Nanobody design against ClpS

The target was the bacterial ATP-dependent Clp protease adapter protein ClpS: MTEEKSNQQVQTDVEIKEPSRYNVLFMNDDYTPIDFVQSLLVDIFYHKPDDSEELAKLIHEKGKAIVGTYTYEVAEQKSIESTTMARSAGHPLQVTIEQE

The starting nanobody, numbered sequentially along its chain, was: QVQLVESGGGLVQAGGSLRLSCAVSGRTISTDAVGWFRQAPGKEREFVATILGRTDATLYADSVKGRFTISRDTAKNMVFLQMNSLKIEDTALYYCAVWVLDRDSSSGGLRLYEYWGQGTQVTVSS

Predicted starting complex, target first:
Amino acid sequence: MTEEKSNQQVQTDVEIKEPSRYNVLFMNDDYTPIDFVQSLLVDIFYHKPDDSEELAKLIHEKGKAIVGTYTYEVAEQKSIESTTMARSAGHPLQVTIEQE
Amino acid sequence: QVQLVESGGGLVQAGGSLRLSCAVSGRTISTDAVGWFRQAPGKEREFVATILGRTDATLYADSVKGRFTISRDTAKNMVFLQMNSLKIEDTALYYCAVWVLDRDSSSGGLRLYEYWGQGTQVTVSS
Repeated sequence: MTEEKSNQQVQTDVEIKEPSRYNVLFMNDDYTPIDFVQSLLVDIFYHKPDDSEELAKLIHEKGKAIVGTYTYEVAEQKSIESTTMARSAGHPLQVTIEQE
Repeated sequence: QVQLVESGGGLVQAGGSLRLSCAVSGRTISTDAVGWFRQAPGKEREFVATILGRTDATLYADSVKGRFTISRDTAKNMVFLQMNSLKIEDTALYYCAVWVLDRDSSSGGLRLYEYWGQGTQVTVSS
């Protein structure tokens, strides 16, 4: 329970700086089917089916939504996976990344 | 000014092999994701293979797994697709692609930019 932190980096509740986090966003478009978006959210981002349905609705309603938050390298990989799957299915889905 | 030029397509008999090349100019591709897609007559463009940028992990469509191998040569700034055990259904226009994660000037965030070549025709005959 008691934290034994040195005064150099670990004294009390001083927050250790974490690596930068990056939000992956799906952008709404008029062509990508909602059920395809849901499948990506489940298969690539590991959302539960009910959560993926809510996210897909949010993307439609707000024009975009955060679908996951990761380190830079993981955000890049998931964005590429999503984009390649969308293009293979003939969809123009746009994926963007922003720092949290 | 990223440009991609595919080559190496042609006519080949079923069971044969071809090696496609993609020359990239305007950018060094050592950490970018690169890949191949194809489009058969009357069909949608489909994913074939990708090398993910930072990990060099490879992904393949199920229809080509075990027969096709994607690779790159960073010294030559080239991407390759070795196609073995070709089937008639592999007949298609094959496109090289590069994905670049770079700053989006309109938003200040990052965007995944994509660049495509013009394609090279592969025709597999019986």

All structures and outcomes here came from prediction, and no affinity was measured.

Round 1 made W99F+S107T+E114D in CDR3. In summary, the prediction was an improvement. Binder Trp99 had rested on target Thr84, whereas the smaller Phe lay against Ile80. Asp114 kept the salt bridge that Glu had made to target Arg87 and also packed against that residue and Thr83. Thr107 only grazed target Met27. Binder Leu112 gained a backbone hydrogen bond with target Val95, while some framework packing was lost. This round alone could not divide the credit, and all three replacements entered the working design.

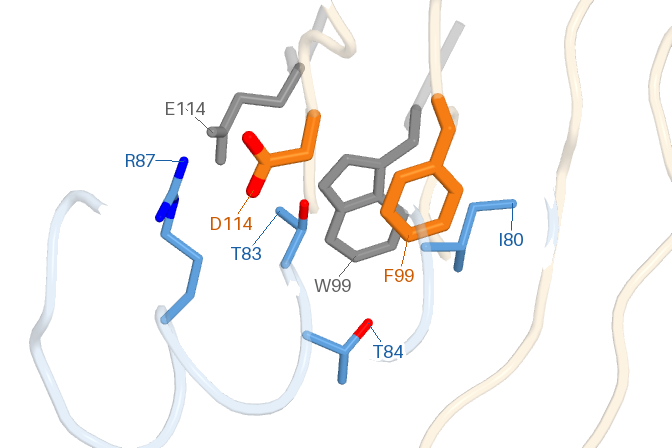
E114D and W99F near target Ile80, Thr83, Thr84 and Arg87, with old side chains gray, new ones orange and target residues blue. Each close-up shows one of several predicted models, with close polar atoms joined by dashes; a bond that most other predictions lack is treated as absent in the text.

In round 2, T55K in CDR2 was predicted to leave the nanobody less able to bind. Binder Thr55 had sat against target Glu73. Lysine might have paired with that acid, but it made no lasting contact, perhaps because it was too long and flexible for so close a neighbor. Thr55 stayed.

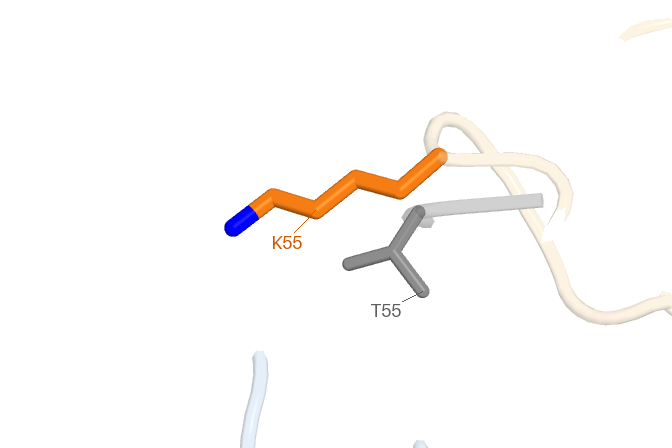
T55K, with the old binder laid onto the new pose and no target residue near enough to draw.

Round 3 concerned L101F+L112D+D114Q in CDR3, and modelled binding worsened. Phe101 kept the leucine's contacts with target Tyr72, Glu76 and Ile97 and added Ser79. Asp112 gave up packing on target Ser79 and Ile80 and the backbone bond with Val95, pairing instead with Arg87, while neutral Gln114 lost its hold. The binder shifted, and its Leu110 lost a backbone bond with target Ile97. A relocated salt bridge apparently could not replace this anchoring, and the set was dropped.

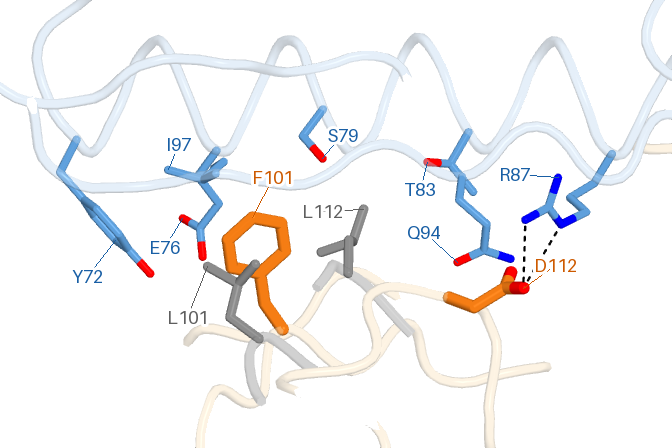
L101F and L112D with target Tyr72, Glu76, Ser79, Arg87 and Ile97.

Round 4 tried A33H+T55H+G109L, one in each CDR. In a word, the prediction was worse. Binder Ala33 had only brushed target Glu76 and Ile80, while His33 packed against both and hydrogen-bonded to Glu76. Leu109 leaned on target Glu98, which glycine had scarcely reached. However, His55 lost target Glu73, as lysine had, and binder Leu52 left target Gln77. The CDR2 losses may have outweighed the gains, and none of the three was kept.

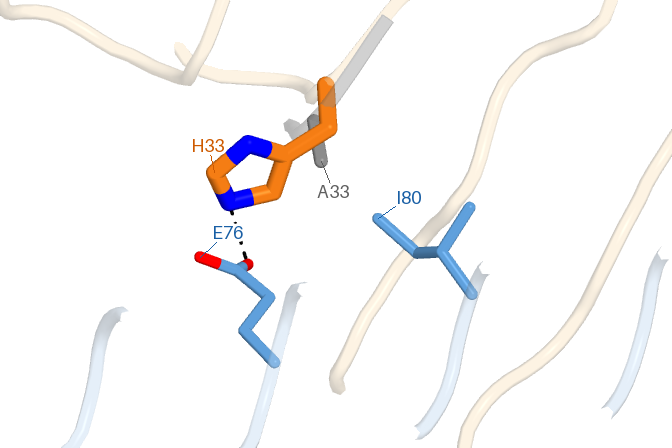
A33H beside target Glu76 and Ile80.

Round 5 restored the original residue with D114E, which amounted to a predicted setback. Glu114 still formed the salt bridge with target Arg87 but lacked the aspartate's packing on Thr83 and Arg87. The backbone bond between binder Leu112 and target Val95 also disappeared. Since the charge was unchanged, the shorter side chain probably let CDR3 sit closer. Asp114 was retained.

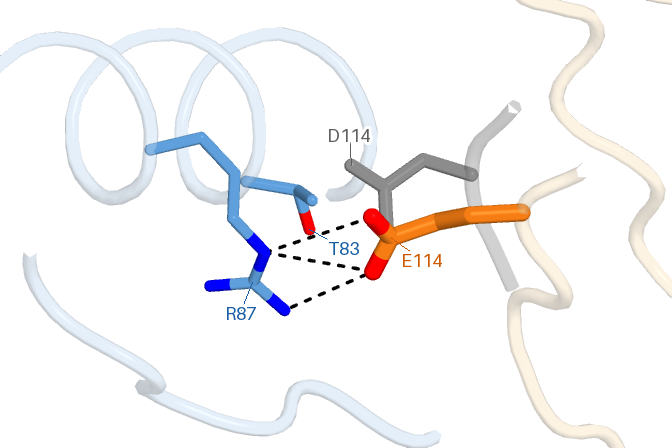
D114E beside target Thr83 and Arg87.

The round 6 variant, L52G+F99T+L101M, was expected to be far less able to bind. No reliable pose emerged, so its contacts could not be read. In the working design, Leu52 in CDR2 had covered target Glu73, Glu76 and Gln77, Phe99 had covered Ile80, and Leu101 had touched Tyr72, Glu76 and Ile97. Glycine and threonine removed much nonpolar surface, a plausible cause, though no single replacement could be blamed. All were discarded.

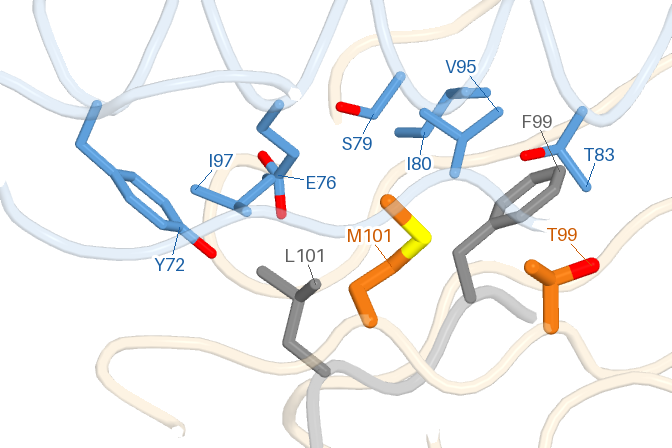
L101M and F99T near target Tyr72, Glu76, Ile80 and Ile97.

Round 7 turned to T107D in CDR3, and predicted binding improved greatly. Where threonine had only grazed target Met27, Asp107 formed a salt bridge with target Lys64. Framework Phe47 of the binder also came to rest on target Gln77. A marginal loop position had gained a charge partner, which may have helped seat the whole nanobody. Asp107 joined the working design.

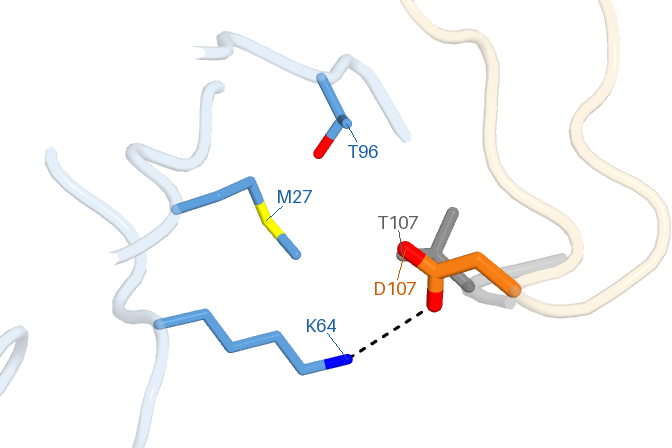
T107D with target Met27, Lys64 and Thr96.

For G53N in CDR2, round 8, the computed verdict was much worse. Binder Gly53 had hydrogen-bonded to target Glu76 through its backbone. Asn53 also bonded to Glu76, but the backbone bond was gone and the pose moved. Three framework contacts broke: binder Phe37 with target Ile80, Arg45 with Thr84, and Phe47 with Gln77. Others formed, yet asparagine seemed too bulky for the earlier fit and was not adopted.

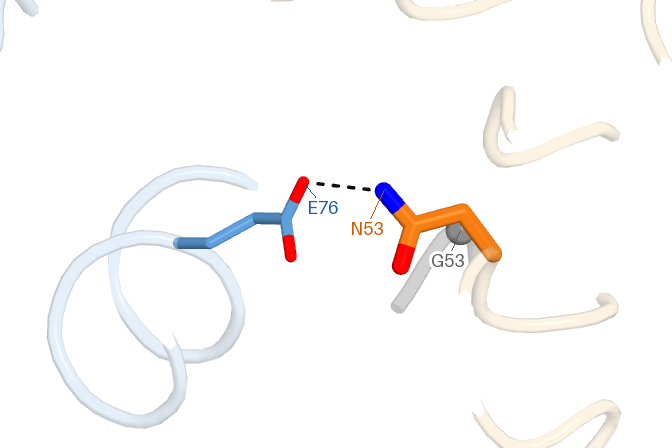
G53N beside target Glu76, with the old binder laid onto the new pose.

Round 9, L52Y+D107W, came out as a large predicted setback. Tyr52 packed on target Gln77 and Ile80, abandoning the leucine's contacts with Glu73 and Glu76. Trp107 lay on target Thr96 and Glu98 but could not pair with Lys64. The binder moved and lost the same three framework contacts, despite a new salt bridge from its Arg54 to target Glu76. Either large ring could have displaced it, and both were left out.

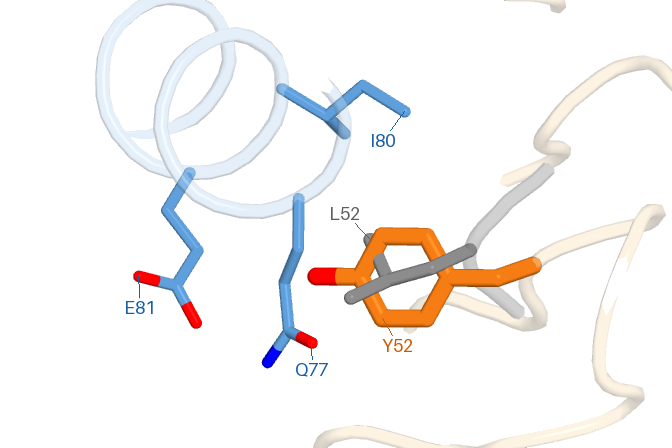
L52Y with target Gln77, Ile80 and Glu81, the old binder laid onto the new pose.

In round 10, L112Q in CDR3 was predicted to make the nanobody far less able to bind. Leu112 had nestled against target Ser79, Ile80 and Thr83 while its backbone bonded with Val95. With glutamine, the complex could not be modelled with confidence. Together with the aspartate in round 3, this suggested that the spot needed a nonpolar side chain. Leu112 remained.

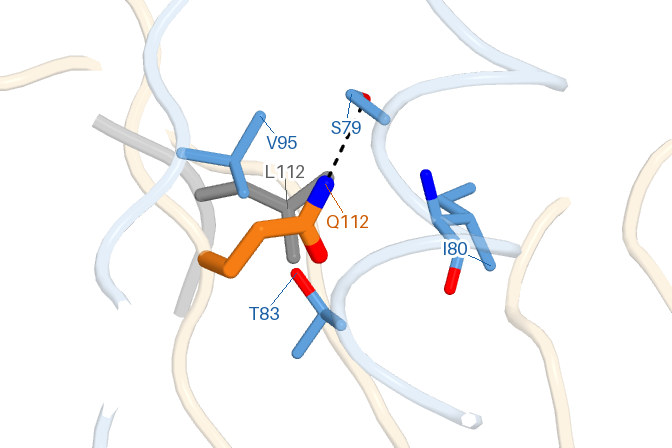
L112Q among target Ser79, Ile80, Thr83 and Val95.

Round 11 examined D107G+L110F in CDR3, and modelled binding fell sharply. Gly107 had no side chain to reach target Lys64 and made no stable contact. Phe110 kept the leucine's backbone bond with target Ile97 and added packing on Tyr72, but the three framework contacts were lost again. Removing the acid and loosening the loop could have been responsible, though the phenylalanine was never tested alone. The pair was set aside.

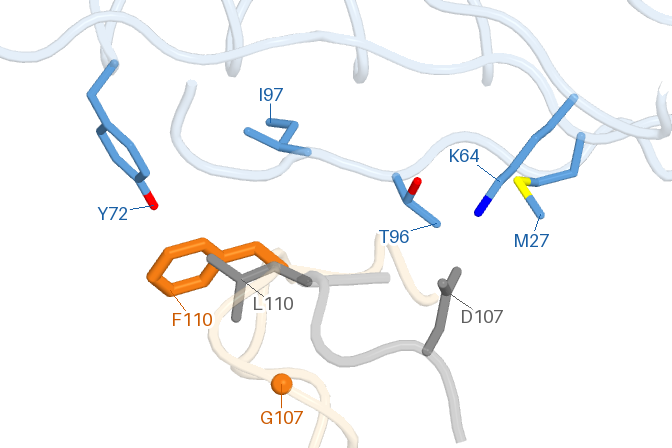
L110F and D107G with target Lys64, Tyr72, Thr96 and Ile97.

Round 12 combined L52I+L101Y+D114L. Put briefly, the prediction was far worse. There was no trustworthy pose to inspect. Leu114 could not replace the aspartate's salt bridge to target Arg87, Tyr101 brought a larger ring to the site by target Tyr72 and Ile97, and Ile52 moved a branch closer to the CDR2 backbone. Any of these might have spoiled the fit, and the working design was unchanged.

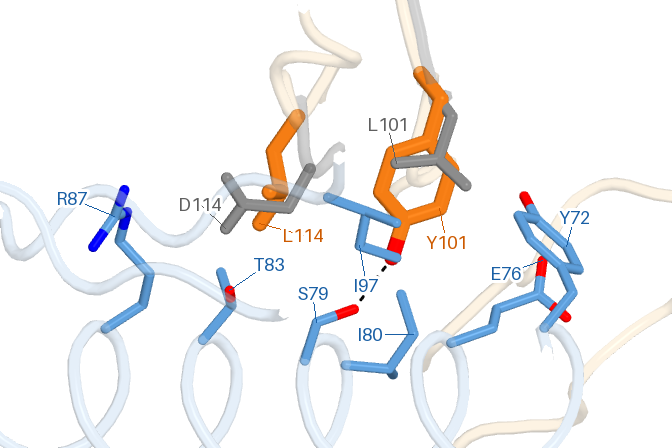
L101Y and D114L near target Tyr72, Glu76, Thr83, Arg87 and Ile97.

In round 13, L59S+F99L+D114Y added up to a major predicted setback. Again the binder could not be placed reliably. Serine shortened the CDR2 side chain that had touched target Gln77, leucine removed the ring over Ile80, and tyrosine removed the charge facing Arg87. Three contacts had been disturbed at once, so their costs could not be separated. None was carried forward.

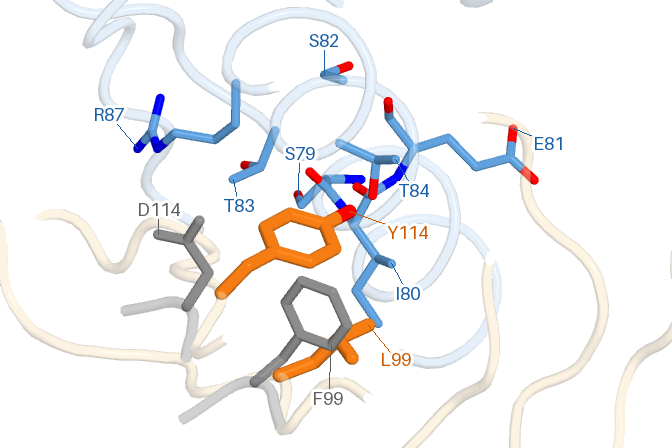
D114Y and F99L near target Ile80, Thr83, Thr84 and Arg87, with the variant laid onto the earlier pose.

Round 14 repeated D114E, now alongside Asp107, and the variant was expected to bind much less well. Glu114 kept both the salt bridge and the packing with target Arg87 but lost Thr83. Binder Asp107 also parted from target Lys64, hinting that the extra methylene was felt along the loop. Aspartate had now outperformed glutamate in two backgrounds, and it stayed.

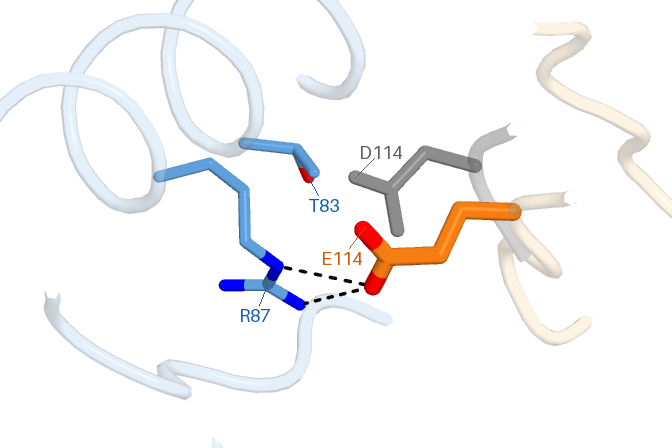
D114E with target Thr83 and Arg87.

Round 15 isolated F99L, and computed binding worsened greatly. Binder Phe99 had packed on target Ile80, whereas the leucine variant had no dependable pose. This replacement alone could therefore have accounted for round 13. Being nonpolar was evidently not enough, and the ring's broad, flat face probably mattered. Phe99 was kept.

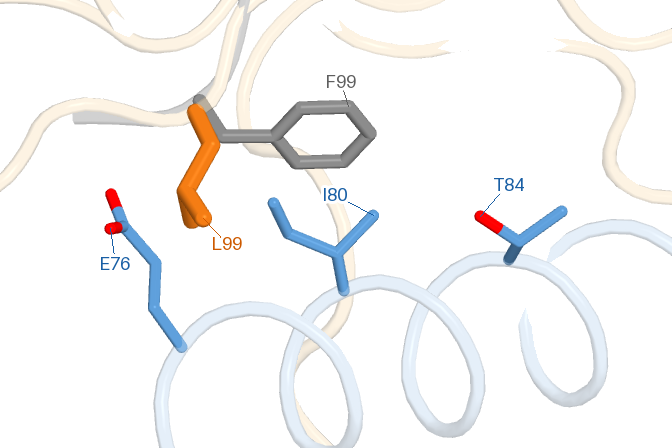
F99L near target Glu76, Ile80 and Thr84, with the variant laid onto the earlier pose.

Round 16 paired G53S+R111Y, and in a word the prediction was better. Ser53 preserved glycine's backbone bond to target Glu76 and added a second hydrogen bond to it. In CDR3, Arg111 had packed on target Thr96, while Tyr111 covered both Gln94 and Thr96. Binder Leu110 gained packing on target Ile97, and Leu112 a backbone hydrogen bond to Gln94. These gains apparently outweighed losing the contact of binder Leu52 with target Gln77 and the salt bridge of binder Asp107 with target Lys64. Neither replacement was tested alone, and both entered the working design.

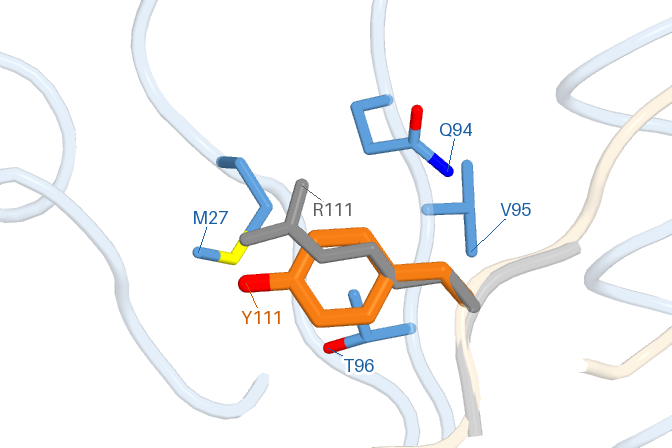
R111Y with target Met27, Gln94, Val95 and Thr96.

For round 17, S53V, the summary was a large predicted setback. Valine lost both of serine's hydrogen bonds to target Glu76 and found no other steady contact. The pose shifted and the three framework contacts broke. As with asparagine, the position seemed to lack room for more than a very small side chain, and valine had no hydroxyl to offer the acid. Ser53 stayed.

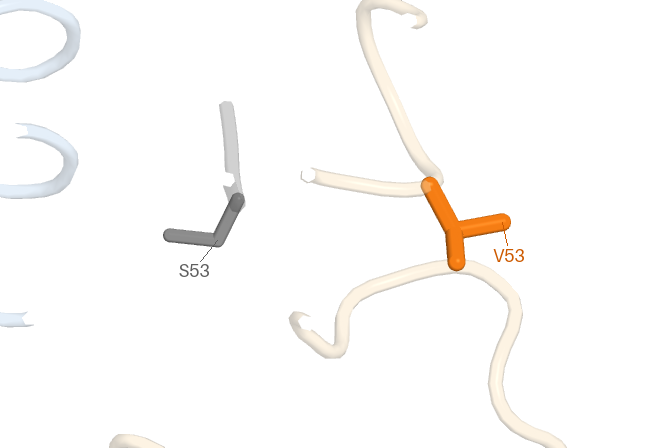
S53V, with the old binder laid onto the new pose and no target residue near enough to draw.

In round 18, L52H was predicted to leave the nanobody far less able to bind. Leu52 had packed on target Glu73 and Glu76. His52 packed on Glu76 and hydrogen-bonded to it, but lost Glu73, and the three framework contacts went once more. Leucine's shape appeared to be worth more than an added polar bond, so it was retained.

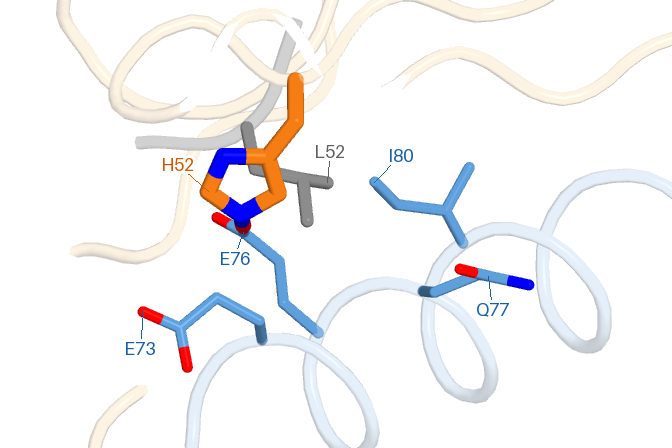
L52H with target Glu73, Glu76, Gln77 and Ile80.

The best design overall was that of round 16, carrying G53S+W99F+S107D+R111Y+E114D relative to the start. It was predicted to bind far better than the starting nanobody, with a confidently modelled interface. Its sequence was: QVQLVESGGGLVQAGGSLRLSCAVSGRTISTDAVGWFRQAPGKEREFVATILSRTDATLYADSVKGRFTISRDTAKNMVFLQMNSLKIEDTALYYCAVFVLDRDSSDGGLYLYDYWGQGTQVTVSS

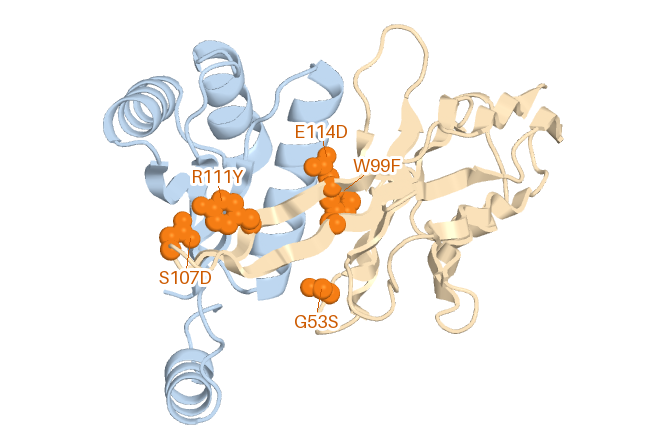
The final complex, with the target pale blue, the binder pale orange and side chains that differ from the start as orange spheres.

The predictions favored a binder that covered the ClpS helix from Tyr72 to Ser88 and paired its CDR3 backbone with the strand at Val95 and Ile97. Around target Ile80, they favored an aromatic Phe99 and a nonpolar Leu112. Binder Leu101 and Leu110 packed on target Ile97, with Tyr111 over Gln94 and Thr96, although none of these three positions was changed alone. Target Arg87 was best met by the short acid Asp114. Asp107 brought a large predicted gain, but its salt bridge to target Lys64 was absent from the final model.

Facing target Glu73 and Glu76, the predictions favored a compact CDR2, with Leu52 for packing, a tiny Ser or Gly at 53, and Thr55. The binder's framework also carried the interface, and loss of the contacts made by Phe37, Arg45 and Phe47 repeatedly accompanied large predicted setbacks. The changes to avoid were bulkier residues at those CDR2 positions, polar residues at 112, removal of the ring at 99, and a longer or uncharged side chain at 114. An extra hydrogen bond or salt bridge did not pay in these models when it cost the surrounding fit.